User: The target is an endonuclease/exonuclease/phosphatase family protein from Flavobacteriales.

Target sequence: MKLATLNINWANKSKSKNHCLKIEKFLNAQDFHFLILTEAINLDLPNFPFKYLSEQIPENIRYENLNYPEYLKGEKAYRTIIYSKFPSVKKHHVIDGKTSLAQEFETEIGNIIIYTTIIGT

Starting minibinder: MKRYRLIVNLRDEDGNKIRLEVEIYKDDEGRIVLIFQNKSENPLPVFELDIEDGRLRLKLIKGGKVELEITLPPDGSSQEVV

Computed backbone of the complex, before any changes:
Amino acid sequence: MKLATLNINWANKSKSKNHCLKIEKFLNAQDFHFLILTEAINLDLPNFPFKYLSEQIPENIRYENLNYPEYLKGEKAYRTIIYSKFPSVKKHHVIDGKTSLAQEFETEIGNIIIYTTIIGT
Amino acid sequence: MKRYRLIVNLRDEDGNKIRLEVEIYKDDEGRIVLIFQNKSENPLPVFELDIEDGRLRLKLIKGGKVELEITLPPDGSSQEVV
């Protein structure tokens, strides 16, 4: 069973206008059971039938916090997303749903609880 | 339950340090708990979880190589050897 984590930096389109497609192509070529994204927008990842989102970052907070890039305006943004081959069987409580996500999965090696958070520096 | 805490120190292409903290343990119900605290910088660490010989094994893979391997004991058995 393989898990990967990646900070995609909001699919930073300043690197190229096709940067989001390049990230998707790379991730879709991988064989992961779970993929945890941080600093995320929703990607087109058809190999994962299930996804679980932290609370959407409110647009007013994004522009008040100058750490968010202008190209994120009008995009749904999440500090963390879990993409999964398995459906979640339970959502676990987190203190701050905007920064953290916790989901339980039934797997071939037993039940797994994945907690993901991003710590702002 | 014994917790394993990994501090994974990575470098990006520019040589900047990237720190990822991962906790792994079994809870009182025998569930595998994974806690990821990712920094805002960009690594792609891959973790493999397997059961070998009745033991949970966690491997950190970087650049196609196993960088770290941890084997967790069966629930409760290794914690008595302190």

Model: All structures and binding effects here are computed predictions, not measurements.

User: Label the binder's L34N/E48K variant as a predicted gain, loss or neutral for binding.

Model: A large loss. No reliable bound arrangement emerges, so the new contacts are unknown. Originally, binder L34 makes backbone hydrogen bonds with target I113 and Y115, and binder E48 forms a salt bridge with target K2. A polar group in that strand pairing and a lysine beside a lysine could both hurt. The starting sequence remains the working design.

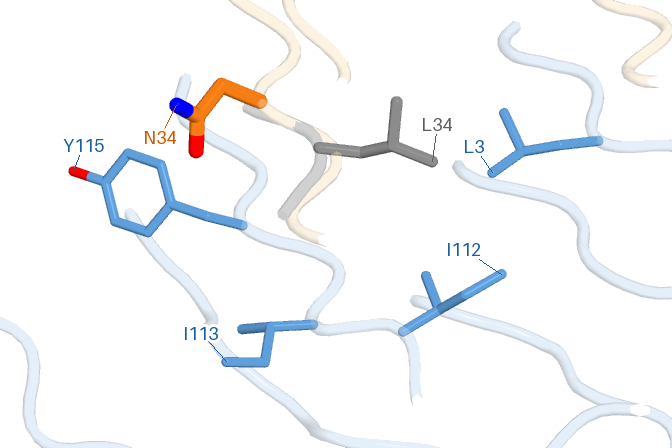
L34N with target L3, I112, I113 and Y115, showing the old side chain in gray, the new in orange and target residues in blue. Here and below, any dashes link polar atoms that lie close in one sampled model; the description keeps to bonds found in a majority of the models.

User: Is R31E/E41Y expected to improve binding, or is it a liability?

Model: Neither; it's about neutral. Binder position 31 trades a salt bridge with target E104 for like charges close together, and binder E48 loses its bridge to target K2. The new tyrosine rests against target N9, which may compensate. Neither mutation is kept.

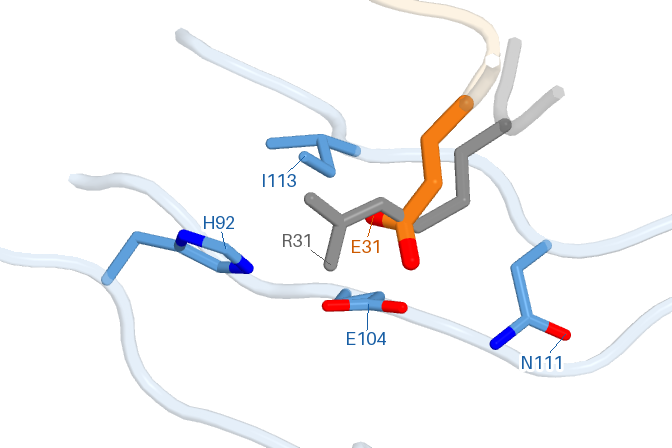
R31E with target H92, E104, N111 and I113.

User: Say what L34I/Q37N does to the modelled interaction with the target.

Model: It tightens it greatly. Binder I34 keeps the backbone bonds and adds side-chain contact with target L3 and I112. Isoleucine favors strands, and its shape seems to suit this nonpolar patch. Binder N37 hydrogen-bonds to the backbone of target I119, while binder F36 now reaches target L3 and T5. Either mutation could be responsible, and both enter the working design.

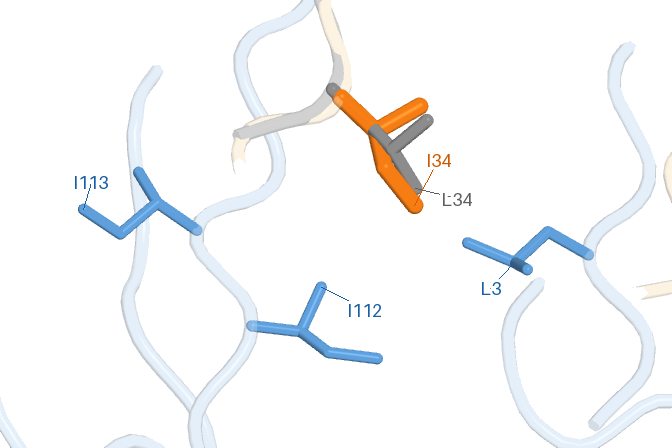
L34I with target L3, I112 and I113.

User: Say whether N38Q/I51F raises predicted binding.

Model: It doesn't; it lowers it. The longer glutamine adds hydrogen bonds with target T38, T117 and I119, but the phenylalanine leans toward target M1 and gives up target I109. That nonpolar contact may matter more than the added bonds.

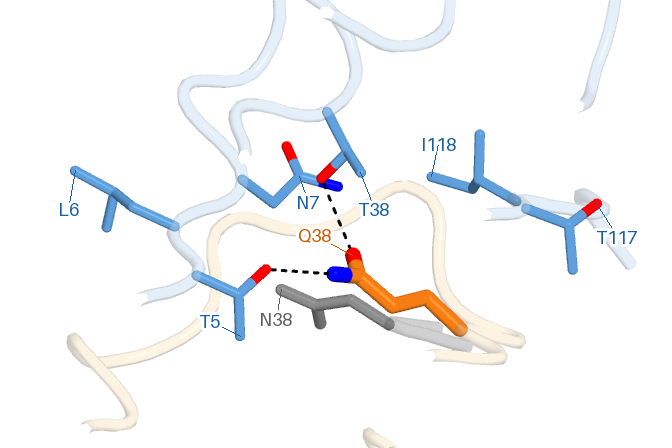
N38Q with target T5, T38, T117 and I118.

User: Is the E48K/L49E candidate a computed gain, a loss or neutral?

Model: A large loss. Binder K48 still touches target F32 but brings positive charge near target K2. Binder E49 keeps the backbone bond to target L3, yet places an acid beside that hydrophobic residue. Both charges look poorly matched.

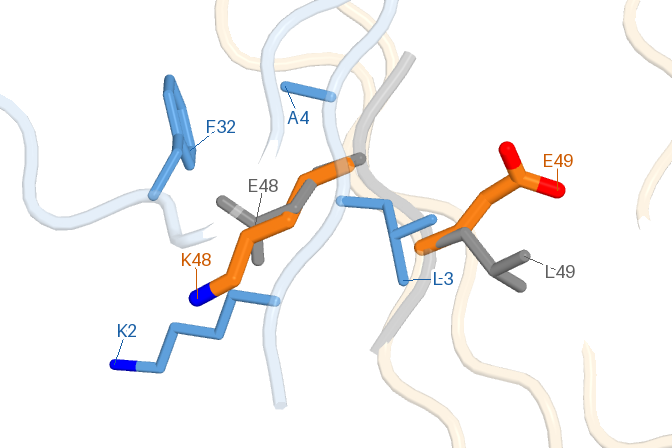
E48K/L49E with target K2, L3, A4 and F32.

User: Does N37D/F47L improve predicted binding, or is it a liability?

Model: It's a liability. Aspartate lacks asparagine's side-chain donor, and the hydrogen bond to the backbone of target I119 disappears. Binder L47 still meets target T5 through backbone and side chain, though perhaps less snugly than the ring does.

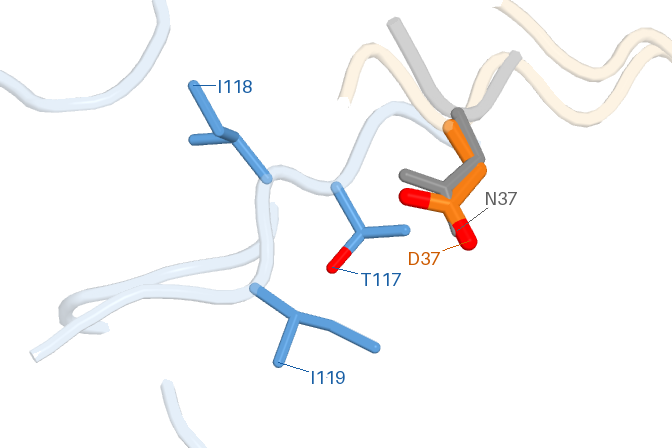
N37D with target T117, I118 and I119.

User: What is R31K/F47Y predicted to do to the interaction?

Model: It loosens it. The lysine preserves the salt bridge with target E104, and the tyrosine stays against target T5, so the mutated sites offer little explanation. Elsewhere, binder N42 and L44 lose touch with target N9 and N7, respectively.

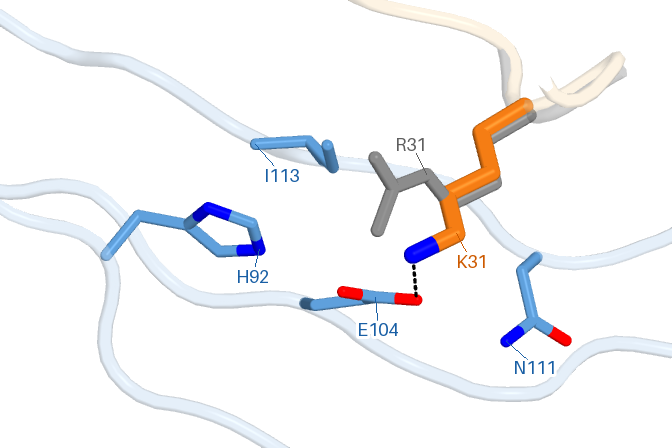
R31K with target H92, E104, N111 and I113.

User: Does F36Y/N38G raise modelled binding?

Model: It doesn't; it lowers it sharply. Binder F36 nestles among target L3, T5, I36, I114 and T116. Tyrosine loses L3 and I114 from that set, possibly because its hydroxyl suits the largely nonpolar site poorly. Glycine also removes the side chain that hydrogen-bonds to target T5, and may make the strand floppier.

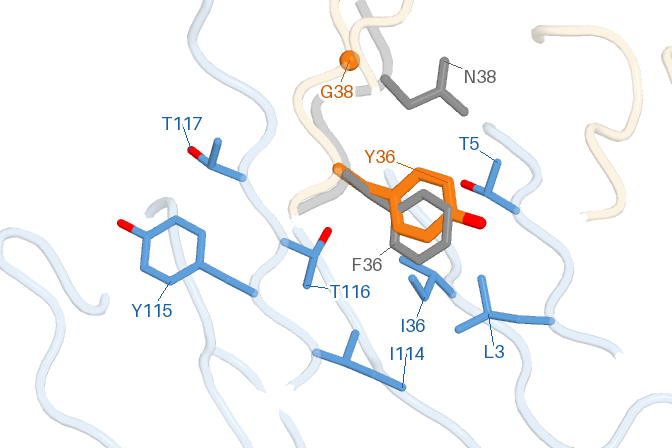
F36Y/N38G with target L3, T5, I36, I114 and T116.

User: Label R31W/L49M as gain, loss or neutral for predicted binding.

Model: A large loss. The binder shifts, and its salt bridge to target E104 goes. Binder W31 takes over its neighbor I32's backbone bonds to target N111 and I113, suggesting that the strand slips by a residue. Binder M49 gains side-chain contact with target L3, apparently too little to compensate.

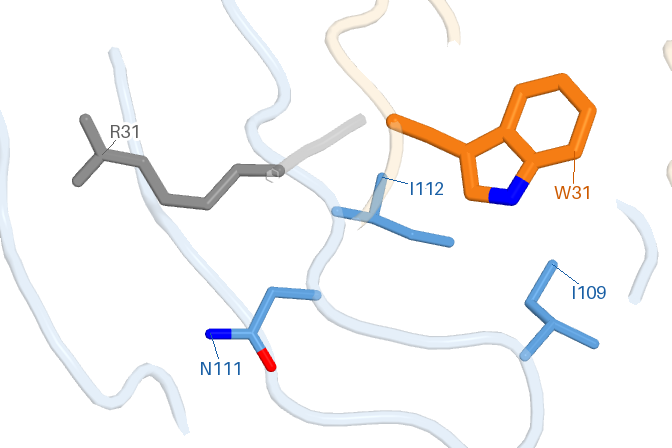
R31W with target I109, N111 and I112, the old binder overlaid on the new pose.

User: Is K39V/F47L a predicted improvement or a liability?

Model: A liability. The valine, in a binder loop, picks up target I118, and the leucine keeps target T5, but binder I51 loses contact with target L3. F47L recurs in a weaker candidate, which casts suspicion on it without isolating it.

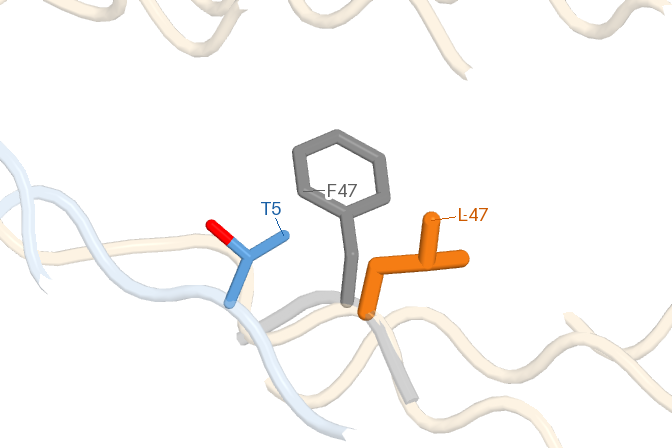
F47L with target T5.

User: Say what N37Q/V46P does to the computed interaction.

Model: It loosens it. The glutamine stays against target T117 but drops the hydrogen bond to target I119. The proline keeps valine's contacts with target L6 and F26, though its constrained backbone may fit poorly in the binder's fourth strand.

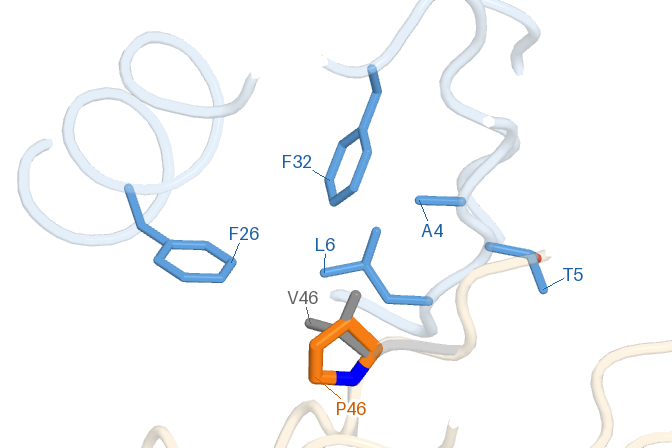
V46P with target A4, T5, L6, F26 and F32.

User: Say whether L20I/I34E is expected to raise binding.

Model: It isn't; predicted binding falls steeply. Binder position 20 still touches target T5, and position 34 still lies against target L3 and I112. The likely cost is chemical, since a carboxylate now sits among hydrophobic side chains that cannot replace the water it sheds.

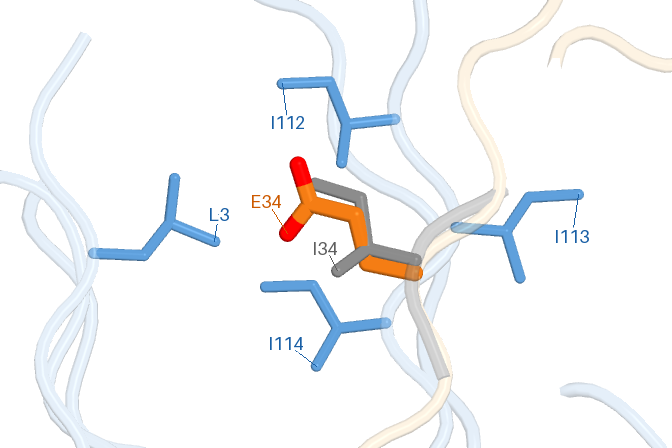
I34E with target L3, I112, I113 and I114.

User: Gain, loss or neutral: what is the prediction for N42Y/D50H?

Model: A loss. Binder N42 hydrogen-bonds to target N9, whereas tyrosine only grazes target H19. Binder D50 lies against target K2, a reasonable home for an acid, whereas histidine only brushes target I109. Either lost contact could contribute.

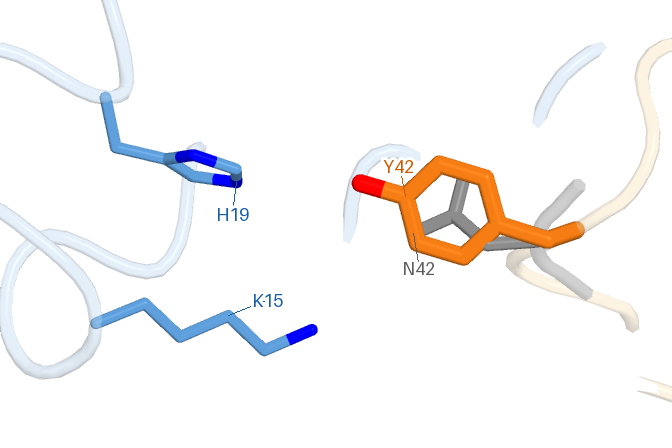
N42Y with target K15 and H19, the old binder overlaid on the new pose.

User: Does I35W/L49Q help modelled binding, or is it a liability?

Model: It's a liability. The tryptophan extends from target Y115 to T117, but the glutamine loses the backbone bond to target L3. Extra contact on the binder's third strand seems not to repay weaker pairing on its fourth.

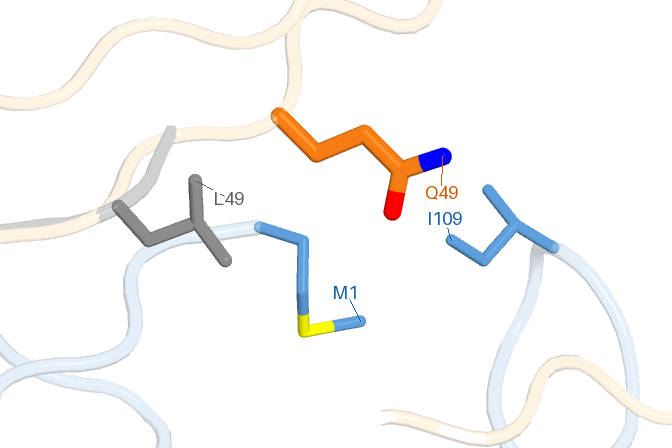
L49Q with target M1 and I109, the old binder overlaid on the new pose.

User: How does N42Y/I51Q affect the predicted interaction?

Model: It weakens it. The tyrosine again forfeits the hydrogen bond to target N9. Binder I51 bonds to the backbone of target M1 and tucks against target L3 and I109, while glutamine only skims the latter. A polar side chain probably holds this end of the strand less well.

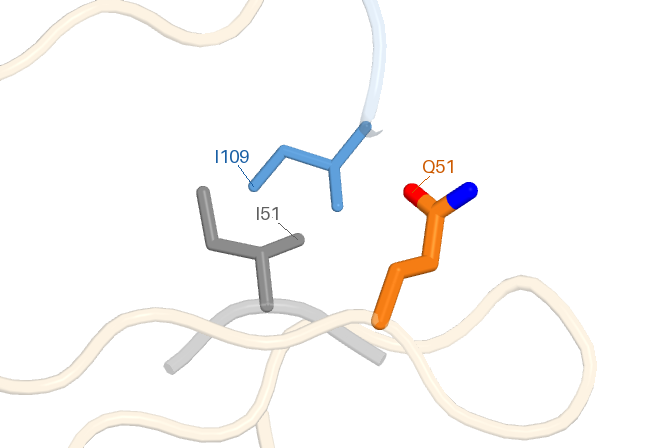
I51Q with target I109, the old binder overlaid on the new pose.

User: Does N37Q/V82I raise computed binding?

Model: It does, and this candidate becomes the working design. The contacts don't clearly explain why. The restored glutamine keeps target T117 but loses the bond to target I119, and binder I82 has no lasting target contact. Binder V33 does gain contact with target Y115. The result suggests that proline is the likelier problem in N37Q/V46P.

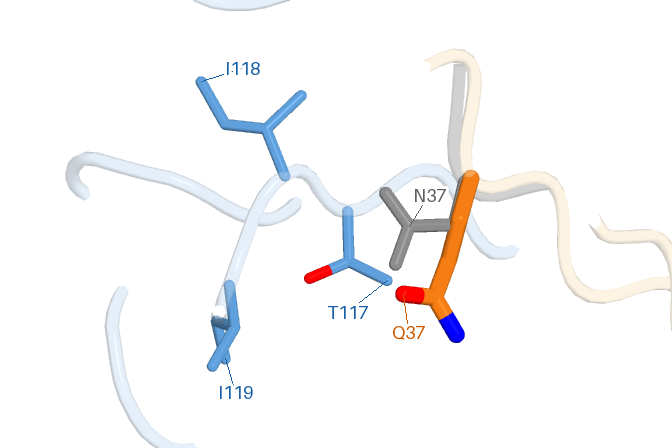
N37Q with target T117, I118 and I119.

User: Label F36M/L44T as a modelled gain, loss or neutral.

Model: A loss. The threonine adds a hydrogen bond to the backbone of target N7, but the methionine loses target L3 and I114. Tyrosine at this position misses the same residues, so phenylalanine appears to fill the site best of the three.

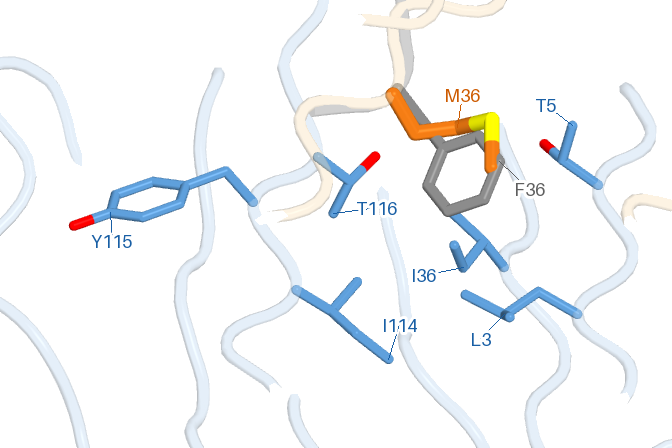
F36M with target L3, T5, I36 and I114.

User: Is E48D/I51F predicted to improve binding, or is it a liability?

Model: It's a serious liability. The shorter acid leaves target F32 for target M1 and K2. The phenylalanine touches target I109 but loses target L3 and the backbone bond to target M1. Together they seem to unsettle the binder's fourth strand.

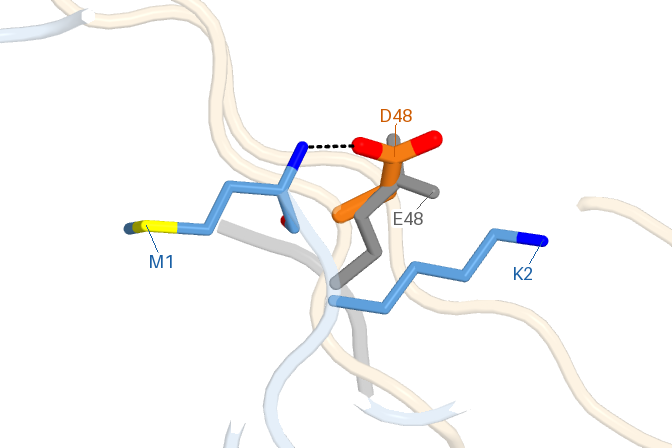
E48D with target M1 and K2, the old binder overlaid on the new pose.

User: Say what I34L/P43L does to the modelled interaction.

Model: It loosens it greatly. Binder L34 keeps its backbone bonds but no longer reaches target L3 and I112, and binder L43 only brushes target T5, L6 and N7. This supports isoleucine's shape mattering at position 34, although removing the loop proline may also cost something.

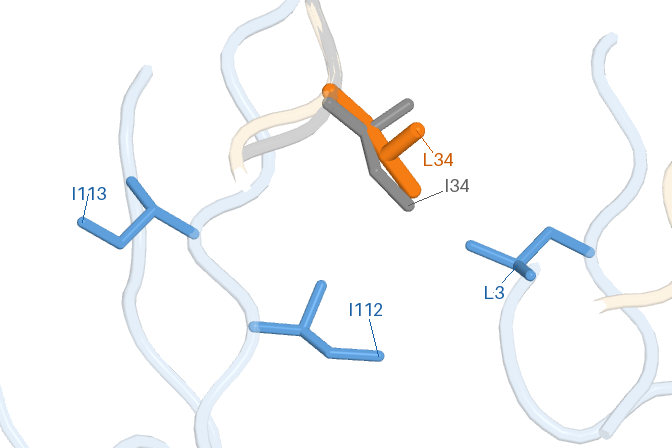
I34L with target L3, I112 and I113.

User: Which design comes out best, and what does this target want from a binder?

Model: The best carries L34I/V82I relative to the start, with position 37 back at glutamine. It is predicted to bind far better than the starting design, through a confidently modelled interface.

Its sequence: MKRYRLIVNLRDEDGNKIRLEVEIYKDDEGRIVIIFQNKSENPLPVFELDIEDGRLRLKLIKGGKVELEITLPPDGSSQEVI

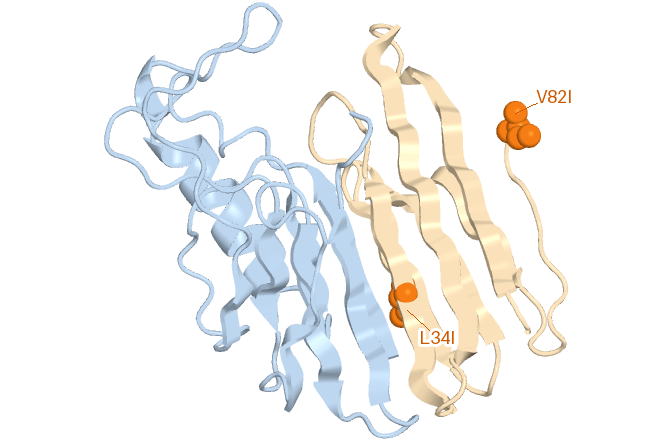
The whole final complex, with the target pale blue, the binder pale orange and side chains that differ from the start as orange spheres.

The predictions favor two binder strands that pair with the target backbone to backbone. Binder I32, I34 and F36 run along target N111 to T117, while binder F47, L49 and I51 pair with target T5, L3 and M1.

On that frame, they favor nonpolar side chains of particular shapes: isoleucine at 34 against target L3 and I112, phenylalanine at 36 among target L3, I36 and I114, and isoleucine at 51 against target L3 and I109. Binder V46, F47 and L49 also look worth keeping. Among polar residues, the best design retains N38, hydrogen-bonded to target T5, and R31, whose salt bridge with target E104 may be dispensable.

The predictions disfavor polar or charged residues at binder positions 34, 49 and 51, positive charge near target K2, large rings at 31 or 51, and glycine or proline in the pairing strands. Because the mutations come in pairs, each single-position preference is an inference.